The site on this adenylate cyclase from Euryarchaeota poses a mixed chemical problem: its strands offer backbone hydrogen bonds, but they also carry glutamates, and they adjoin a largely hydrophobic stretch of helix. A binder, here a minibinder of 78 residues, has to accommodate all three. Every structure and outcome below is computed, and none is measured.

Target: MLEIELKVAVPALDPVRDQLNARNAEHKGIVHEHDIYYNAPHRDFGRTDEALRVRYTNDRAVITYKGAKIRNTGLKAREELNNAVESGQVFERMLDRLGFTKTAEVNKWRENYRLGSAMISLDSVEELGTFVEIEIMAEDERPDATIQILDTAKEIGVEGEPILASYLELLLAKRSAARS

Starting binder: MRRRRRRLRIAPLEGLRRYLNRRGEPFYEAEAVVVVFDADTGRVEGVLALRLRMRVTPETSSPRAARRVLERYLARLS

Structure prediction before any mutation:
């Protein structure tokens, strides 16, 4: 399965939403994603290239651990473990008792649409602003599907430089620049 | 659009990871960057992130084997 993604910062979401509605895009709903990143008391995940995250999607909580990249010839590989928990709040209290500390939080509201083969997310991200993500899932080897995403962006009025960084990376970069 | 000739350049795979889904089933996910060019002018028209996901199988049990399969999929896009 192949996923092709474009993420672009936009000045406002309303014009894009209007274009999606004019094209009868299927509204899939709005979710709130609240990510809380933790550092360990016995090692610095920033230095070890690890990550520990509690993600709340509306009421549901998923714990994610990302292991350090394993270097080999020509490819970096890492392990990712995901586990849903009954209570993210209780899990966070356990982390606190064990000496883990919060390092960052990302709050976003994501309004999802389907337009043909494309999934479109209108994101409002706390401290960062508004973004559009366009994603196409290709089930087979159709090369024209790879560039179809650019045509979809033009149809819904999304223009600008693509963003490859995660929202966490953008947030940390913004905070670092503010201290400078 | 269909009349415009475009070329793709795909960067080497980065960001390979092995993860368990909610059912405990192992998968690989790899990332690549694709640059889309106008074939006539050579101008960059866009930059895309690709994510390829595949189930871990006996034939793809190592990151090296998984890379080969994913690179084969990417070659079909060029």
């Amino acid at each position: 399965m192949l996923e092709i993604e474009l993420k672009v910062a936009v000045p406002a979401l309303d014009p894009v939403r209007d274009q999606l509605n004019a094209r009868n895009a299927e509204h899939k709903g709005i979710v709130h994603e609240h990510d809380i990143y933790y550092n360990a008391p016995h090692r610095d995940f920033g230095r070890t290239d690890e990550a520990l995250r509690v993600r709340y999607t509306n009421d549901r909580a998923v714990i994610t651990y990302k292991g350090a990249k394993i270097r080999n010839t020509g490819l970096k590989a890492r392990e990712e473990l995901n586990n849903a928990v009954e209570s993210g709040q209780v899990f966070e209290r356990m982390l606190d008792r064990l000496g883990f500390t919060k390092t960052a939080e990302v709050n976003k509201w994501r309004e999802n649409y389907r337009l043909g083969s494309a999934m479109i997310s209108l994101d409002s991200v706390e401290e960062l602003g508004t973004f559009v993500e366009i994603e196409i899932m290709a089930e087979d080897e159709r090369p024209d599907a790879t560039i179809q995403i650019l045509d979809t962006a033009k149809e819904i009025g999304v223009e600008g430089e693509p963003i490859l960084a995660s929202y966490l990376e953008l947030l940390l970069a913004k905070r670092s620049a503010a201290r400078s | 659009m269909r009349r415009r000739r475009r070329r793709l350049r795909i960067a080497p795979l980065e960001g390979l990871r092995r993860y368990l889904n909610r059912r405990g089933e192992p998968f690989y996910e790899a990332e690549a960057v694709v640059v889309v060019f106008d074939a006539d002018t050579g101008r960059v028209e866009g930059v895309l992130a690709l994510r390829l996901r595949m189930r871990v199988t006996p034939e793809t049990s190592s990151p090296r084997a998984a890379r080969r399969v994913l690179e084969r999929y990417l070659a079909r896009l060029s």

Next to the starting design, a variant with Tyr19 to Val and Arg67 to Leu is predicted to bind better. In the binder's second strand, valine rests against the target's Glu80 as tyrosine did. In the binder's helix, Arg67 lay against the target's Leu75 and hydrogen-bonded to its Thr73 backbone, whereas leucine only grazes Leu75. These contacts do not explain the gain. Both substitutions are kept.

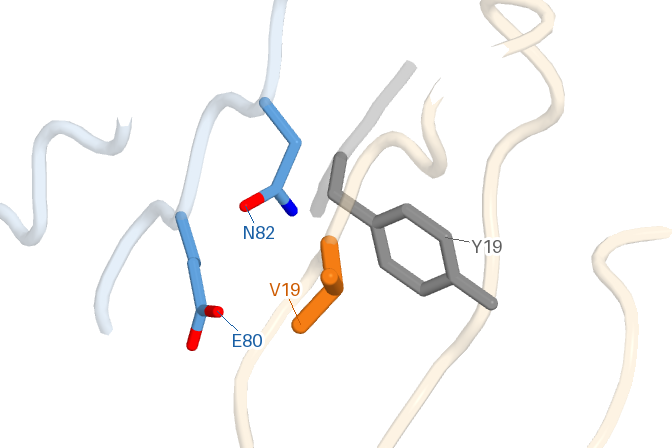
Binder Tyr19 to Val, with the old side chain gray, the new one orange, and target Glu80 and Asn82 blue. These views use one predicted model apiece and draw its polar contacts as dashes; some don't hold up in repeat predictions, and the text doesn't count them.

If Val33 to Arg is engineered into the third strand, the target is expected to find the binder a tighter partner. Valine made no lasting contact, and arginine merely brushes the target's Leu164. The benefit may be indirect: binder Glu45 gains a backbone hydrogen bond to target Lys154, and binder Pro63 settles against target Leu75 and Ala77. Arg33 is carried forward.

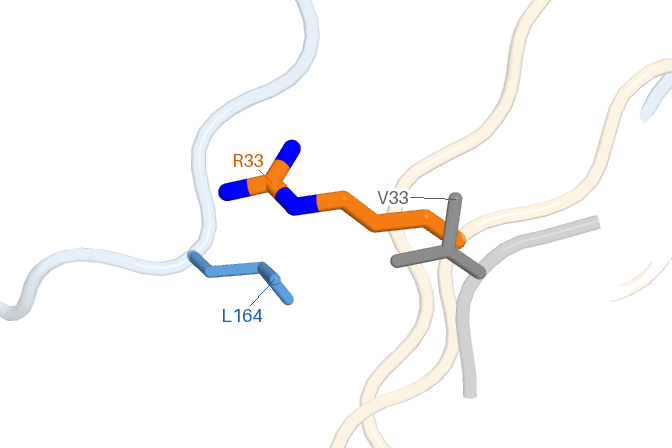
Binder Val33 to Arg, beside target Leu164.

With Arg6 to Tyr, in the first strand, the modelled complex seems far more loosely bound than with the best design so far. Arginine lay against the target's Ile147 and formed a salt bridge with its Asp151. Tyrosine covers Ile147 and nearby Leu150 but cannot pair charges, which suggests that extra hydrophobic contact does not repay the lost bridge. Arg6 stays.

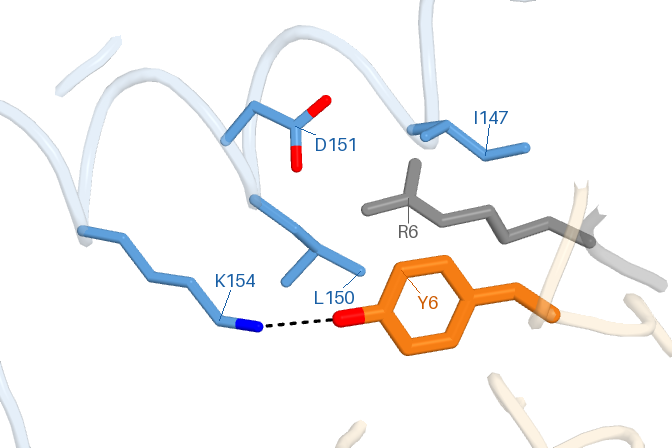
Binder Arg6 to Tyr, with target Ile147, Leu150, Asp151 and Lys154.

Under Leu20 to Phe, Arg22 to Asn, Gly46 to Arg and Leu52 to Trp, predicted binding is far worse. Binder Leu20 had paired its backbone with target Glu80 and Asn82 while touching Leu81, and binder Leu52 had rested on target Ile4. Larger side chains may crowd these strand contacts, but the variant cannot be placed reliably, so no single substitution can be blamed. None is kept.

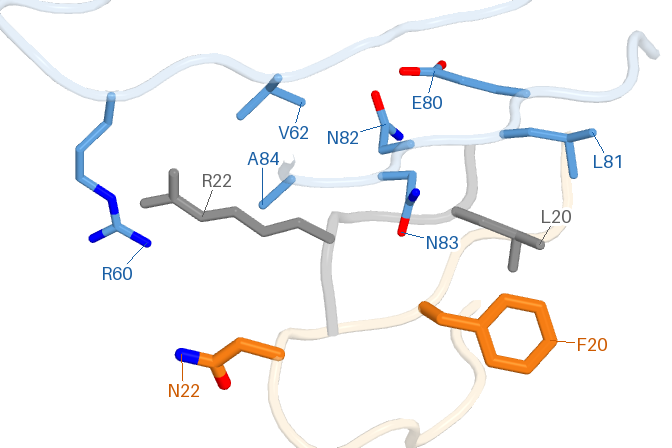
Binder Leu20 to Phe and Arg22 to Asn, with target Arg60, Val62 and Glu80 through Ala84.

Next to the best design so far, the variant with Arg6 to Asp, Asn21 to Met, Arg51 to Lys and Arg76 to Lys is predicted to bind far worse. Binder Asp6 loses touch with target Ile147 and Asp151. In the binder's fourth strand, Lys51 retains backbone pairing with target Glu5 but loses arginine's salt bridge to it and a hydrogen bond to the target's Leu164 backbone. The binder shifts, and new bonds from Met21 and Lys76 to target Glu80 and Glu141, respectively, apparently cannot compensate. The set is dropped.

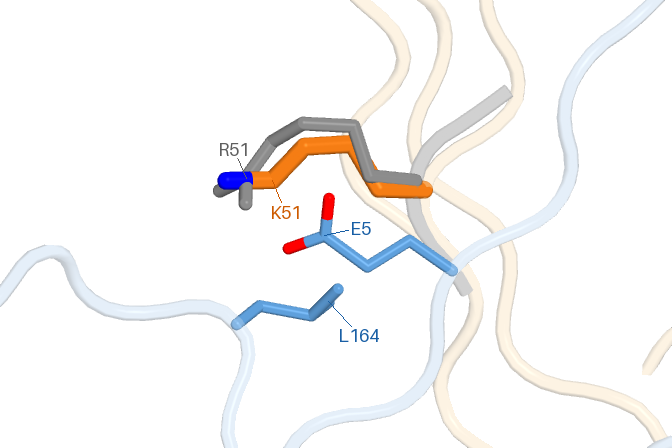
Binder Arg51 to Lys, with target Glu5 and Leu164.

If Arg53 to Tyr is built into the fourth strand, the binder is expected to be a far looser partner. Both residues lie against target Glu3 and pair with its backbone. The losses are distant, including binder Leu16's hold on target Ala77 and Arg78. A positive charge may suit this acidic strand better, though the local contacts do not show it. Arg53 stays.

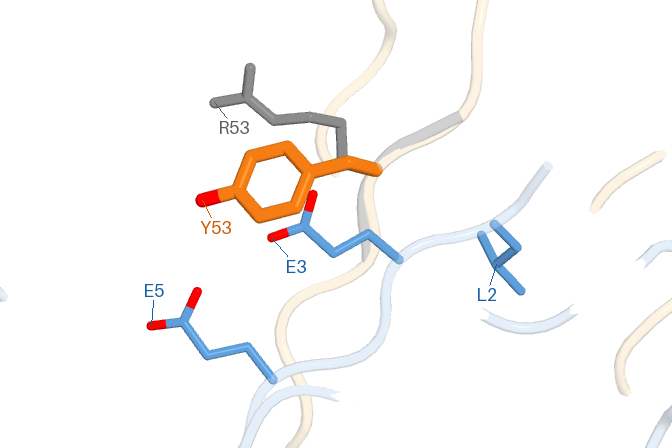
Binder Arg53 to Tyr, with target Leu2, Glu3 and Glu5.

With Asn21 to Asp and Glu31 to Asp, the computed complex seems much more loosely bound. Binder position 21 skims target Asn82 either way, while the shorter Asp31, in the third strand, no longer reaches target Leu164. Binder Arg17 also loses its salt bridge to target Glu80. Adding negative charge to the second strand could be costly, but the substitutions are not separated, and the pair is discarded.

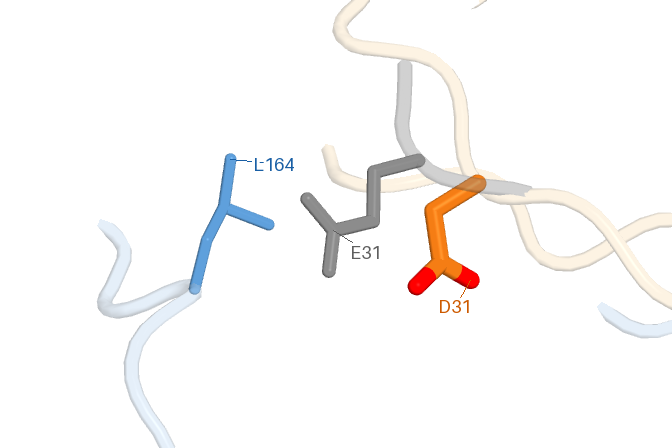
Binder Glu31 to Asp, beside target Leu164.

Under Arg6 to Pro, Arg18 to Lys, Gly46 to Asp and Tyr73 to Phe, binding is predicted to be far worse. No dependable arrangement emerges, so the fate of the contact between the binder's helical Tyr73 and target Leu2 is unknown. Proline cannot bridge to target Asp151 and generally disrupts strands, which makes it one plausible cause. All four are dropped.

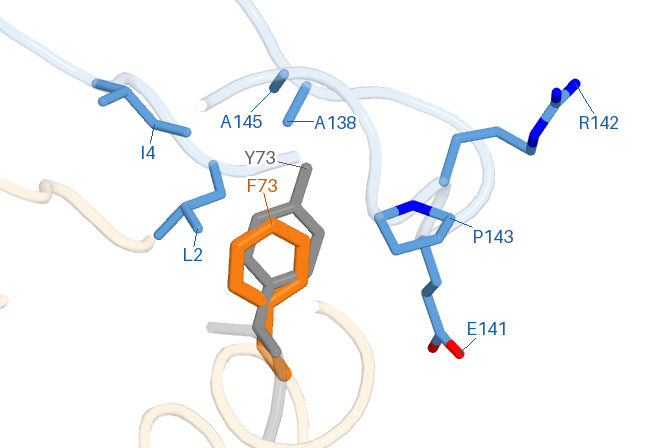
Binder Tyr73 to Phe, among target residues including Leu2, Ile4, Glu141 and Pro143.

Compared with the best design so far, the variant with Val19 to Leu, Arg33 to Leu, Gly46 to Tyr and Arg76 to His has far worse predicted binding. Its placement is again uncertain, and it is set aside. Gly46, in the binder's fourth strand, had just reached target Leu150. Every design replacing it loses a reliable placement, hinting at little room there, although other substitutions always accompany that change.

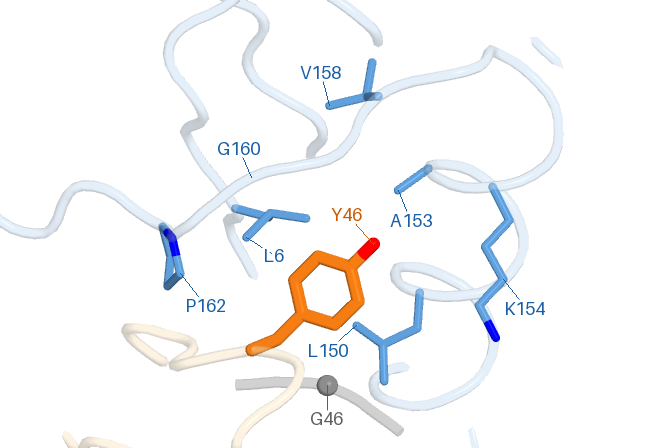
Binder Gly46 to Tyr, among target residues including Leu6, Leu150, Lys154 and Pro162.

If Met54 to Arg and Leu67 to His are introduced, the target is expected to find a much looser partner. In the fourth strand, methionine grazed target Met1 and Leu2, and arginine grazes only Met1. Binder His67 gains contact with target Leu75, but binder Leu20 loses its backbone pairing and its contact with target Leu81. That loosened strand may be the cost, and neither substitution is adopted.

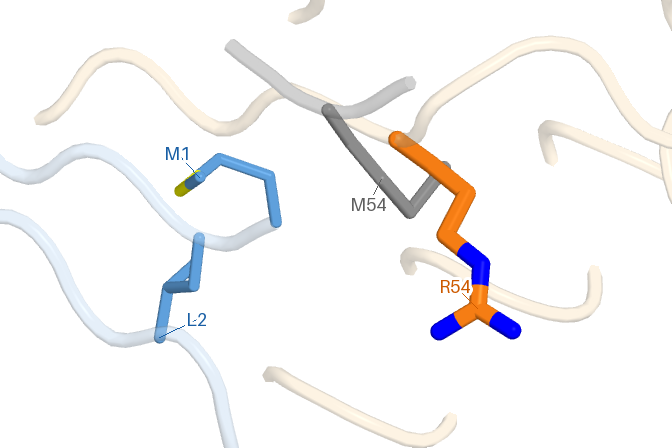
Binder Met54 to Arg, with target Met1 and Leu2.

With Arg18 to Tyr and Met54 to Arg, the modelled complex seems far more loosely bound. Binder Tyr18 preserves the second strand's backbone bonds to target Arg78 and Glu80, and binder Arg54 finds a salt bridge to target Glu141. However, the binder shifts, and its Leu16 and Arg17 come off target Ala77 and Glu80. The new bridge apparently does not offset this, and the pair is dropped.

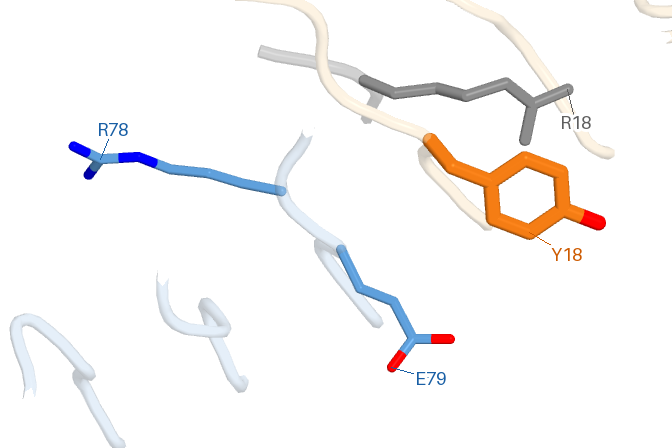
Binder Arg18 to Tyr, with target Arg78 and Glu79.

Under Val36 to Leu, in the third strand, computed binding is far worse. Both side chains meet target Leu150, but with leucine the binder loses other contacts, including its Glu45 bond to target Lys154. Valine is smaller and favors strands, so it may seat the sheet better against the target's helix. Val36 stays.

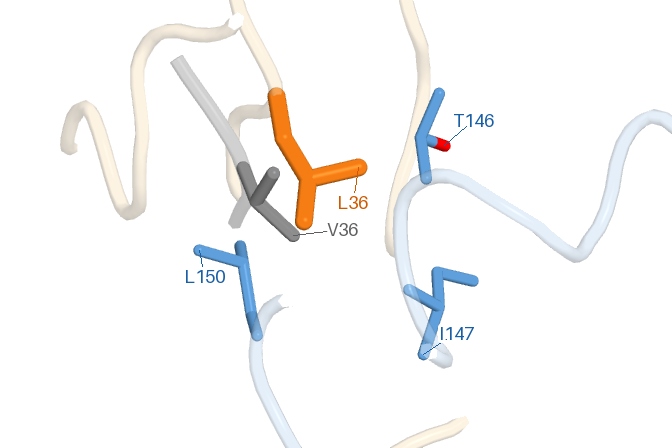
Binder Val36 to Leu, with target Thr146, Ile147 and Leu150.

Next to the best design so far, the Arg33 to Trp variant is predicted to bind worse. Tryptophan lies against target Pro162 and Leu164, where arginine hardly reached Leu164. Meanwhile, binder Leu16 leaves target Ala77, and binder Arg76 loses its hydrogen bond to the target's Asp140 backbone. Local packing may come at the expense of the wider fit, and Arg33 remains.

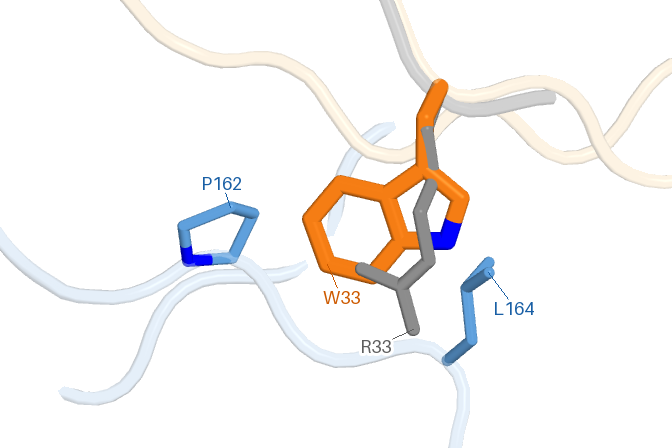
Binder Arg33 to Trp, with target Pro162 and Leu164.

If Arg22 to Glu, Glu31 to Asp, Leu67 to His and Leu77 to Ala are engineered in, the binder is expected to be a tighter partner. Its loop residue 22 trades contact with target Asn83 and Ala84 for a salt bridge to target Arg60. Binder Ala77 sits against target Pro143, where leucine had brushed Asp144. This time binder Asp31 keeps contact with target Leu164, while His67 makes no lasting contact. The new charge pair is an attractive explanation, but it is not isolated. Binder Arg17 again loses its bridge to target Glu80, so that bridge seems dispensable. All four substitutions are carried forward.

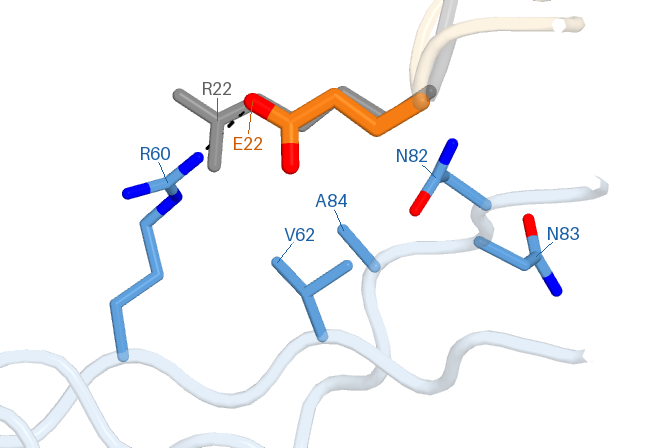
Binder Arg22 to Glu, with target Arg60, Val62 and Asn82 through Ala84.

With Met54 to Arg alone, the modelled complex seems more loosely bound. Arginine skims target Met1 and Leu2 as methionine did, and just reaches Asp140. Binder Leu20 loses its backbone bond to target Glu80 and its contact with Leu81. Every design with Arg54 loses contacts along the binder's second strand, suggesting a disturbance that spreads across the interface. Met54 stays.

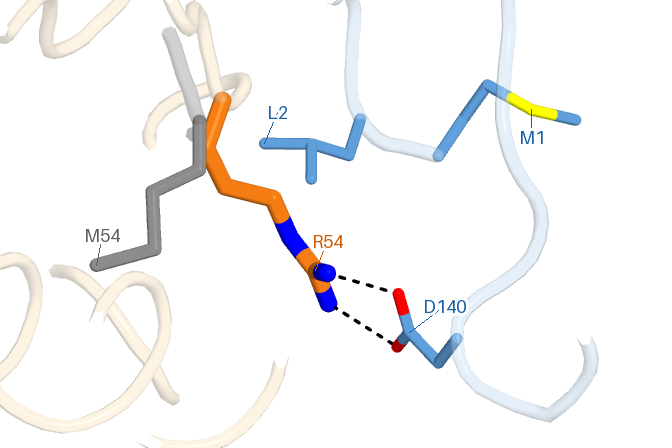
Binder Met54 to Arg, with target Met1, Leu2 and Asp140.

The best design overall differs from the start by Tyr19 to Val, Arg22 to Glu, Glu31 to Asp, Val33 to Arg, Arg67 to His and Leu77 to Ala. It is predicted to bind far better, with a confidently modelled interface.

Final binder: MRRRRRRLRIAPLEGLRRVLNERGEPFYEADARVVVFDADTGRVEGVLALRLRMRVTPETSSPRAAHRVLERYLARAS

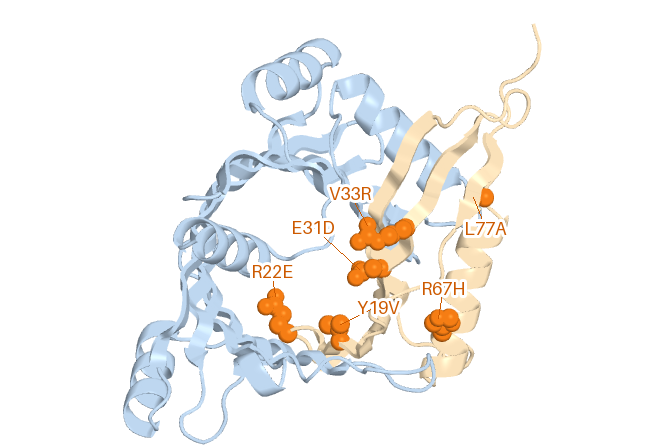
The whole final complex, target pale blue and binder pale orange, with side chains that differ from the start as orange spheres.

Against this target, the predictions favor backbone pairing along two strands: binder Leu16, Arg18 and Leu20 with target Arg78, Glu80 and Asn82, and binder Arg51 and Arg53 with target Glu5 and Glu3. Binder leucines 48, 50 and 52 cover the hydrophobic surface around target Ile4, Leu6 and Leu150. Single substitutions in the binder support arginine at 6, 33 and 53, a compact valine at 36 and methionine at 54. Grouped substitutions more tentatively support valine at 19, glutamate at 22 facing target Arg60, and glycine at 46. The predictions disfavor losing the salt bridge to target Asp151, placing arginine at binder position 54, and adding bulk that gains local contact while unsettling the paired strands.